The target is a TIGR03067 domain-containing protein from Gemmataceae.

Target sequence: MLAALVALSIGYSADPPNEKEKELPEAAQKQLQKLQGKWKVVKLCAKGMEYQPAEGDRDLIAEFKGRKFSFTGVEKGEVVAIDSLADPKCLDMKCLEKGRTGVVDEGIFKLDGDTLTICFYQGEGKNRPTSFDAPKEPGTVMAVFKRVATEAKK

Starting binder sequence: SESVLKYYKRKDGELFVLFLINYNKIEAYADEHGDKAKAAEQFIEMLEDFIEHNEDEEINEEVEEILEELEENFPDKEEIYDYLSKSQ

Predicted starting complex, target first:
């Protein structure tokens, strides 16, 4: 774990982790466990526009599997930080997409039962959202998800 | 003359979300850095990455056509960004 000590002393370096991913603190791991599984988009807002599912639309599914985040079956990011003592709680996602690899999207989230709301600033700068309001400025996206029920063996 | 976002909002929610999110990301980059050409390059790379990983051939064909149209009609990357920013 020598890399963890060096990474902390360097500050905000965007360098990729070494061959072993840095483990999240225990409090963050507990939050990440609550996020696990599949989530259906029920609303998504960016730049004054809004998506809601229409009848006949393919469901848009996000998934947290460990630290990996995927959307519509494609890995998009990796959770690198959760701050559950902040209000709103903070969630940081390192982008895995070609074109933006290594950019850290700074976000906030709230989890209320089976409803997850996430808001991210998707730029390189430090501009974490402070509310879940529908964003009108460039770079911020808000999404509301409903947990996909666990498939029951029947 | 209907924007890409408005067209797909009506026709295909997945493509609408794809373009909305990716456009939102490159506008953040352009706002932060003032580099429209690089923003357009990132948009193209993100769509190419989507095609590479997405399994739905019909969706991929539509994304490929948009990429081809951008390449054919806009030899300057800054012009691609300007087109995208106006086509909302």
């Amino acid at each position: 774990m020598l890399a963890a000590l060096v990474a902390l002393s360097i500050g905000y370096s965007a360098d990729p982790p070494n061959e072993k991913e840095k483990e999240l603190p225990e409090a963050a791991q507990k939050q990440l466990q609550k996020l696990q599984g599949k989530w259906k988009v029920v609303k998504l807002c960016a730049k004054g526009m809004e998506y809601q599912p229409a009848e006949g639309d393919r469901d848009l599914i996000a998934e947290f599997k460990g630290r990996k985040f995927s959307f519509t079956g494609v890995e998009k990011g990796e959770v690198v930080a959760i701050d559950s003592l902040a209000d709103p709680k903070c969630l940081d996602m390192k982008c895995l997409e070609k074109g933006r690899t290594g950019v850290v999207d700074e976000g906030i989230f709230k989890l209320d039962g089976d409803t997850l709301t996430i808001c991210f600033y998707q730029g390189e700068g430090k501009n974490r959202p402070t509310s879940f309001d529908a964003p009108k400025e460039p770079g911020t996206v808000m999404a509301v998800f409903k947990r996909v029920a666990t498939e029951a063996k029947k | 003359s209907e924007s890409v976002l408005k067209y797909y909002k009506r026709k295909d929610g997945e493509l609408f979300v794809l373009f909305l999110i990716n456009y939102n990301k490159i506008e953040a980059y352009a706002d932060e850095h003032g580099d429209k050409a690089k923003a357009a390059e990132q948009f193209i790379e993100m769509l190419e990455d989507f095609i590479e990983h997405n399994e739905d051939e019909e969706i991929n064909e539509e994304v490929e056509e948009i990429l081809e149209e951008l390449e054919e009609n806009f030899p300057d990357k800054e012009e691609i960004y300007d087109y995208l920013s106006k086509s909302q």

All structures and effects described here come from comparing computed models, and none has been measured.

## Mutant 1: Ile21Tyr/Gln42Ser

The Ile21Tyr/Gln42Ser variant shows greatly reduced predicted binding relative to its parent, the starting design. In the parent, Ile21 on binder helix 2 rests against target Leu44, while Gln42 on helix 3 only grazes target Gly99. The mutant cannot be placed reliably on the target. A tyrosine ring may be too bulky beside Leu44, but the two mutations cannot be separated.

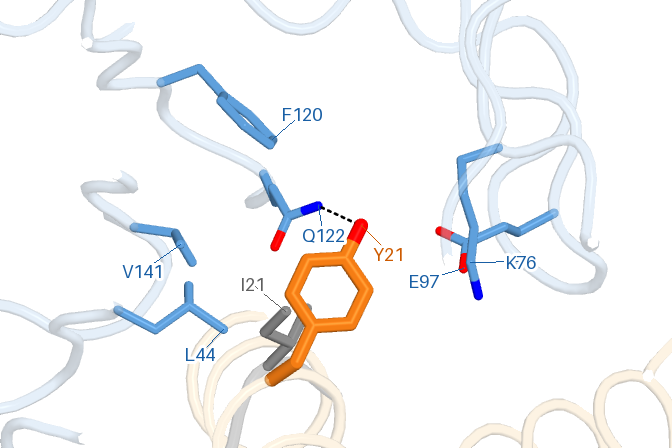
Ile21Tyr near target Leu44, Phe120, Gln122 and Val141, with the old side chain in gray, the new one in orange and target residues in blue. Dashes in these pictures mark polar contacts in a single prediction; the text counts only contacts that most of the models share.

## Mutant 2: Gly13Arg/Asn24Ser

In the model, Gly13Arg/Asn24Ser renders the binder much less sticky toward the target. On helix 2, Arg13 adds a salt bridge to target Asp57 and contact with Tyr51. The parent's Asn24 hydrogen-bonds to the target backbone at Gly139 and Thr140, whereas the shorter serine bonds to Gly139 and Gln122 and lets go of Thr140. Weaker anchoring to this backbone may outweigh the arginine's new contacts.

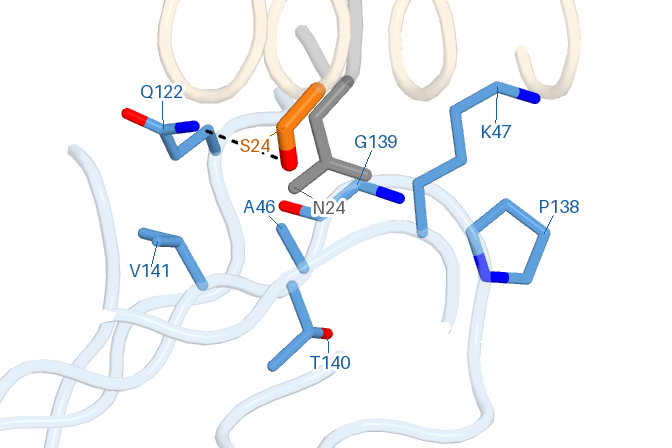
Asn24Ser with target Gln122, Gly139 and Thr140.

## Mutant 3: Ile21Met/Glu27Arg

As a result of Ile21Met/Glu27Arg, much of the predicted affinity is lost. No dependable binding arrangement emerges. The parent's Glu27, on helix 2, forms a salt bridge with target Lys47, which arginine would be expected to repel. Methionine also replaces the compact, branched Ile21 with a flexible chain, so either change could be responsible.

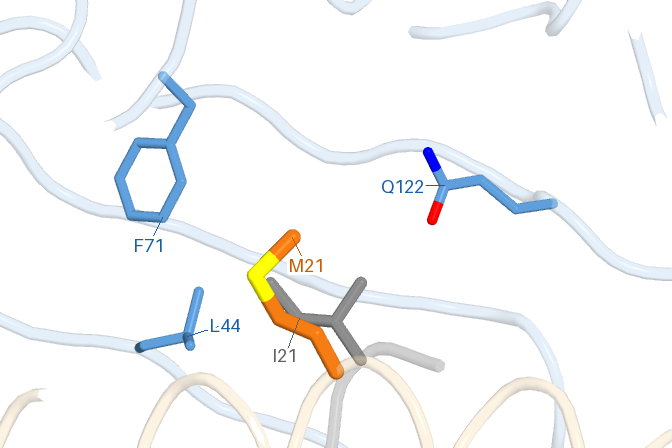
Ile21Met with target Leu44, Phe71 and Gln122.

## Mutant 4: Leu20Ile/Asn24Asp

The Leu20Ile/Asn24Asp variant shows sharply reduced predicted binding. Its position on the target is uncertain. In the parent, Leu20 on helix 2 lies against target Ala46 and Met49, a fit that isoleucine's different branching could disturb. Aspartate keeps the shape of Asn24 but lacks its amide hydrogen-bond donor, probably a poor match for target backbone carbonyls.

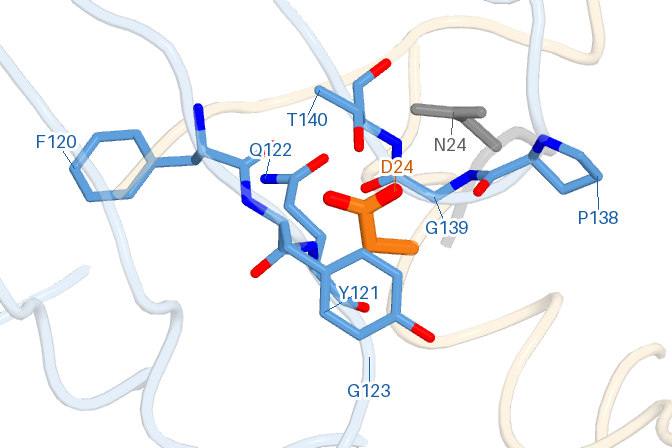
Asn24Asp, laid onto the parent's pose, near target Pro138, Gly139 and Thr140.

## Mutant 5: Val17Ala/Gln88Glu

Val17Ala/Gln88Glu is predicted to render the binder far less sticky. Val17 on helix 2 sits against a hydrophobic patch of target Tyr51, Leu60 and Phe71, whereas alanine only brushes Leu44 and Leu60. At the binder's C-terminus, Gln88 touches target Lys47, but glutamate finds no lasting partner. An underfilled hydrophobic patch is the likelier cause.

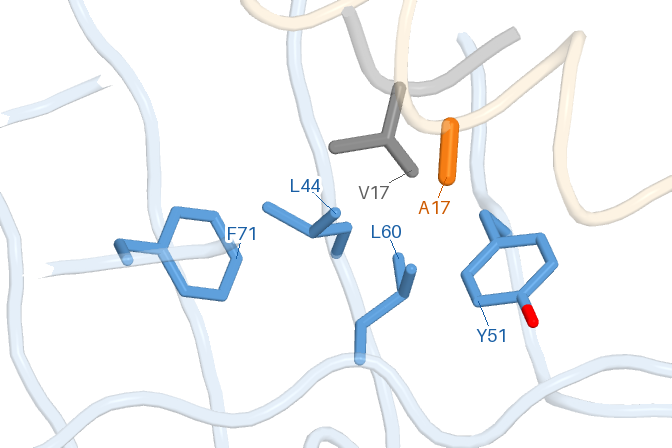
Val17Ala with target Leu44, Tyr51, Leu60 and Phe71.

## Mutant 6: Phe16Trp/Tyr23Trp

With Phe16Trp/Tyr23Trp, both on helix 2, a large share of computed affinity is lost. Trp16 keeps the phenylalanine's contacts with target Met49 and Tyr51 and adds Glu50, but Trp23 hardly reaches target Lys47, against which the tyrosine lay. Binder Leu5 also loses target Met49. The larger rings may keep neighboring residues from settling against the target.

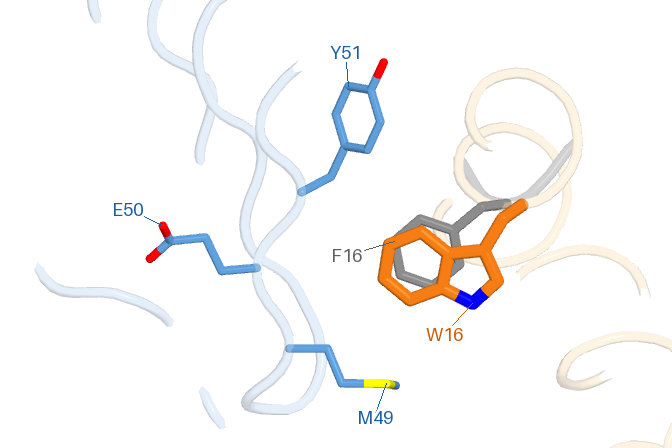
Phe16Trp with target Met49, Glu50 and Tyr51.

## Mutant 7: Glu14Leu/Gln88Asn

The Glu14Leu/Gln88Asn variant shows improved predicted binding. Position 14 on helix 2 gives up its salt bridge to target Arg58, and leucine instead lies against Arg58, Leu60 and Thr72. Binder Ile59 also meets Arg58, while Asn88 only skims target Lys47 and Met49. Extended nonpolar contact beside Leu60 plausibly explains the gain, although neither mutation is tested alone. This mutant becomes the parent.

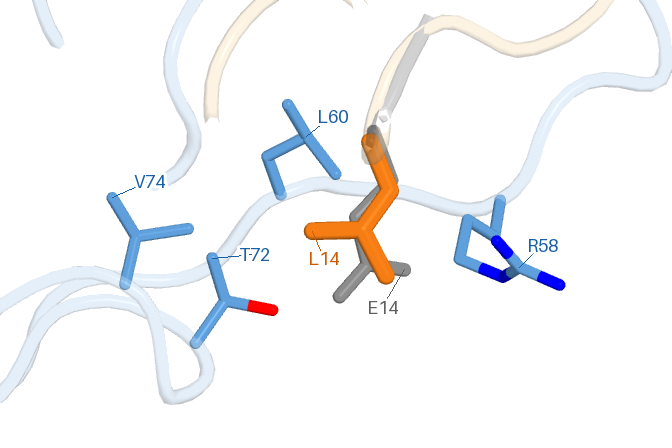
Glu14Leu with target Arg58, Leu60, Thr72 and Val74.

## Mutant 8: Ile21Leu/Glu27Asp

In the prediction, Ile21Leu/Glu27Asp makes the binder far less sticky. In the current parent, Ile21 nestles among target Leu44, Phe71, Val74 and Glu75. Leucine keeps only Leu44 of these and reaches Val141, and binder Lys25 loses its salt bridge to Glu75. Asp27 preserves the salt bridge to target Lys47, which points toward side-chain shape at position 21 as the problem.

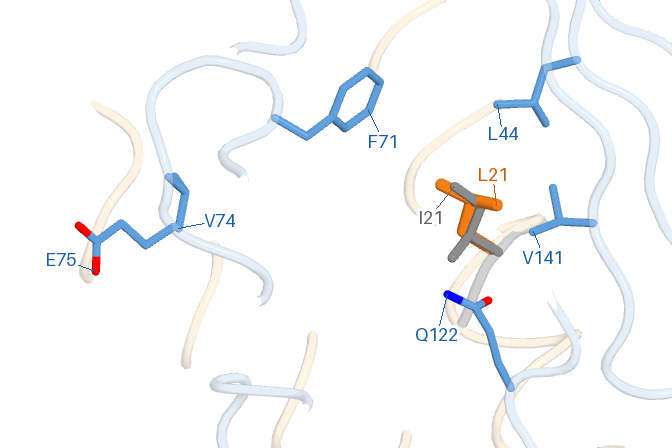
Ile21Leu with target Leu44, Phe71, Val74, Glu75 and Val141.

## Mutant 9: Tyr23Ile/Glu45Leu

As a result of Tyr23Ile/Glu45Leu, predicted affinity is gained. Ile23 maintains the tyrosine's contact with target Lys47, which binder Leu5 now also touches. On helix 3, Leu45 covers target Lys98 as well as Gly99, where the parent's glutamate meets only Gly99. Both aliphatic side chains may suit the hydrocarbon stems of these lysines. Both are carried forward in the new parent.

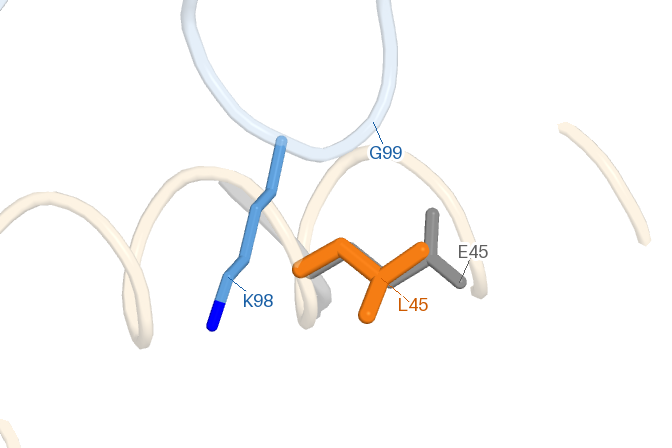
Glu45Leu with target Lys98 and Gly99.

## Mutant 10: His33Gln/Gln42Glu

The His33Gln/Gln42Glu variant shows essentially unchanged predicted binding. Gln33, on helix 2, lacks the histidine's hydrogen bond to target Glu124. Glu42 stays against target Gly99 but brings a like charge near Glu124, while a similar repulsion involving binder Glu32 disappears. These changes may be minor or may offset one another. The parent is retained.

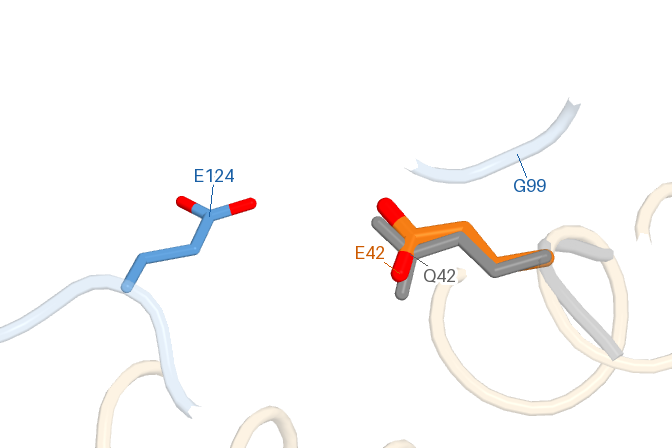
Gln42Glu with target Gly99 and Glu124.

## Mutant 11: Leu20Phe/Asp56Trp

Leu20Phe/Asp56Trp renders the binder less sticky in the model. Phe20 spreads over target Leu44, Cys45, Ala46 and Met49 but gives up the leucine's contact with Lys47. In a binder loop, Trp56 leans on target Arg58 in place of the aspartate's salt bridge. Losing that charge pair, or crowding by the Phe20 ring, could account for the decline.

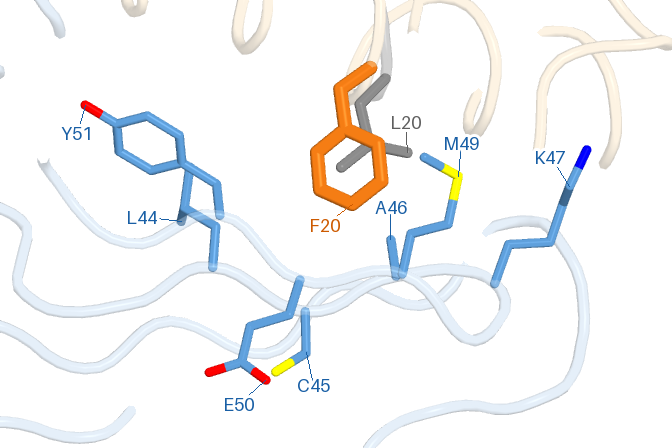
Leu20Phe with target Leu44, Cys45, Ala46, Lys47 and Met49.

## Mutant 12: Gln42Met/His53Asn

With Gln42Met/His53Asn, predicted affinity is neither clearly gained nor lost. Met42 contacts target Arg100 instead of Gly99, and Asn53, also on helix 3, reproduces the histidine's hydrogen bond to target Lys76. One contact is exchanged and the other conserved, consistent with tolerant positions. Neither mutation is kept.

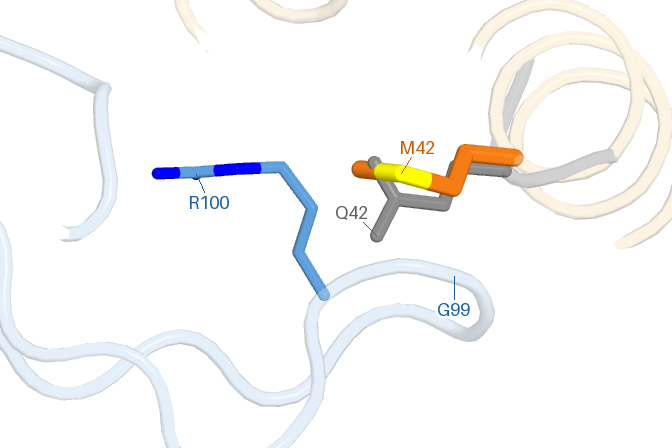
Gln42Met with target Gly99 and Arg100.

## Mutant 13: Gly13Tyr/Ala28Gln

The Gly13Tyr/Ala28Gln variant shows greatly reduced predicted binding. Tyr13 reaches target Tyr51, Asp57 and Arg58, where glycine made little contact. On the same helix, Gln28 trades the alanine's contact with target Tyr121 for a hydrogen bond to the Gln122 backbone. The binder shifts, pulling its Leu5 away from target Lys47 and Met49 and its Leu14 from Arg58. Together with mutant 2, this suggests little room at position 13, though Gln28 may contribute.

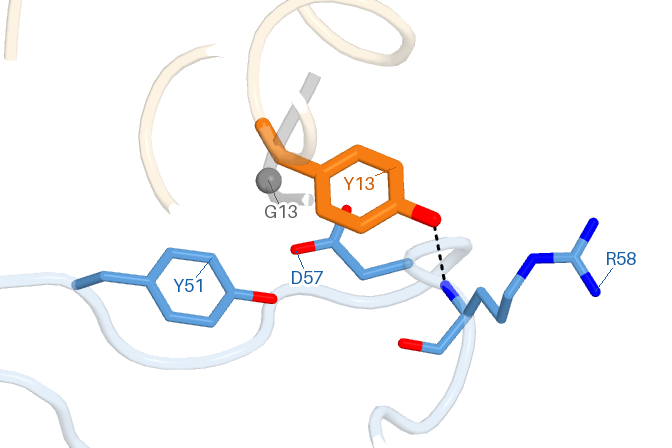
Gly13Tyr with target Tyr51, Asp57 and Arg58.

## Mutant 14: Glu32Gln/Leu45Ile

Glu32Gln/Leu45Ile is predicted to leave the binder about as sticky as before. Gln32, on helix 2, keeps hydrogen bonds to target Tyr121 and the Glu124 backbone and removes a like-charge pairing with Glu124, but loses Gly123 and Gly125. Ile45 holds target Lys98 without Gly99. Relief of repulsion may balance the lost contacts, and the parent stands.

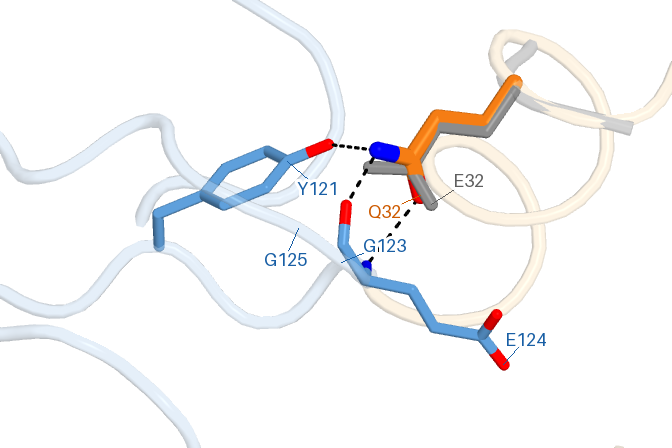
Glu32Gln with target Tyr121, Gly123, Glu124 and Gly125.

## Mutant 15: Asn24Leu/Ala28Tyr

As a result of Asn24Leu/Ala28Tyr, predicted affinity is lost. Leu24 still touches target Gly139 and Thr140, but its side chain cannot hydrogen-bond to their backbone. Tyr28 meets target Gln122 and Gly123 rather than Tyr121, and binder Ile21 loses target Leu44. As in mutants 2 and 4, the asparagine amide appears hard to replace, although bulk at position 28 may also matter.

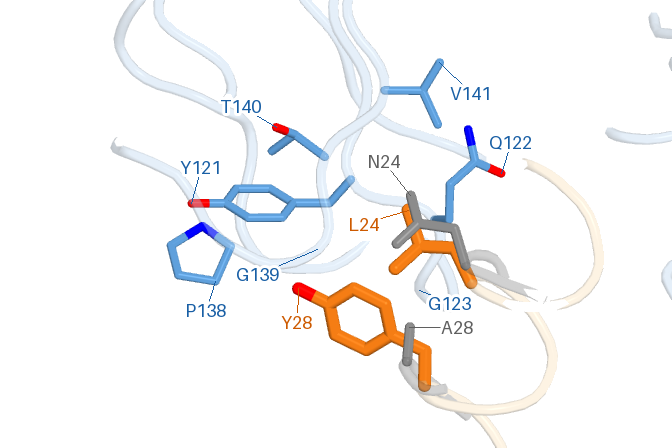
Asn24Leu/Ala28Tyr with target Tyr121, Gln122, Gly123, Gly139 and Thr140.

## Mutant 16: Leu14Phe/Ile21Leu

The Leu14Phe/Ile21Leu variant shows much weaker predicted binding. Phe14 keeps target Arg58 and Leu60 and adds Thr72, while Leu21 again misses target Val74. Binder Asp49 also loses its salt bridge to target Lys76. These modest changes do not fully explain so large a drop, but Ile21Leu, shared with mutant 8, is the common suspect.

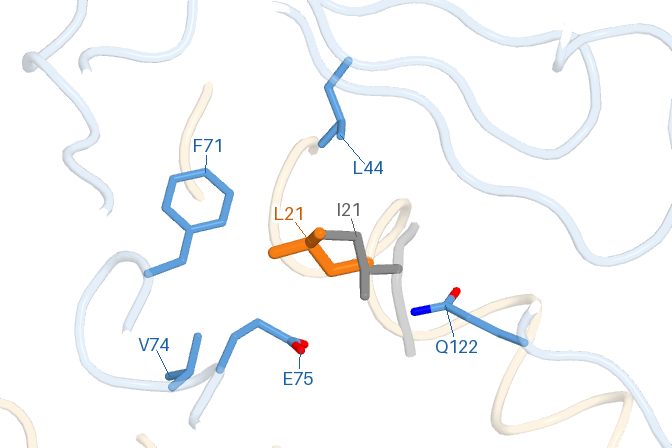
Ile21Leu with target Leu44, Phe71, Val74 and Glu75.

## Final design and target preferences

The best design is mutant 9, which carries Glu14Leu/Tyr23Ile/Glu45Leu/Gln88Asn. It is predicted to bind far better than the starting design, with a confidently modelled interface.

Final binder sequence: SESVLKYYKRKDGLLFVLFLININKIEAYADEHGDKAKAAEQFILMLEDFIEHNEDEEINEEVEEILEELEENFPDKEEIYDYLSKSN

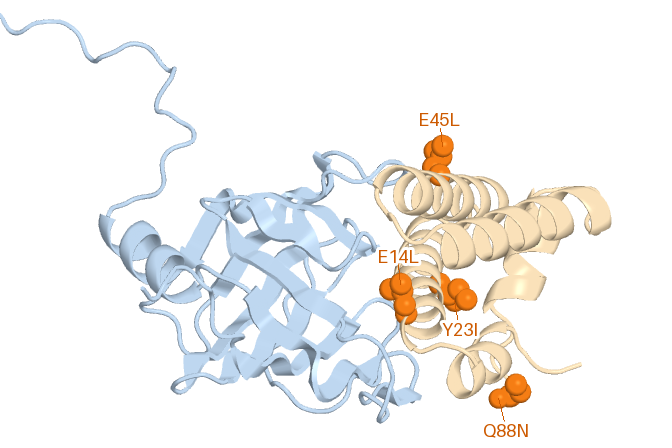
The final complex, with the target in pale blue, the binder in pale orange and side chains that differ from the start as orange spheres.

Because mutations were made in pairs, preferences at single positions are inferences. The predictions favor a closely fitted hydrophobic face on binder helix 2: Phe16 against target Met49 and Tyr51, Val17 against Tyr51, Leu60 and Phe71, Leu20 against Ala46, and Ile21 against Leu44, Phe71 and Val74. Next to this face they favor Asn24, whose amide can bond to the target backbone at Gly139 and Thr140. Every mutant that replaces Ile21 or Asn24 fares worse.

Around this core, the predictions favor medium-sized aliphatic residues at binder positions 14, 23 and 45, against target Arg58, Lys47 and Lys98, respectively. Acidic residues at binder positions 27 and 56, paired with target Lys47 and Arg58, appear worth keeping. Binder positions 32, 33, 42 and 53 tolerate some substitution. The models argue against large side chains at binder positions 13 and 28, tryptophans at 16 and 23 together, alanine at 17 and a positive charge at 27, and they show that added contacts alone do not ensure better predicted binding.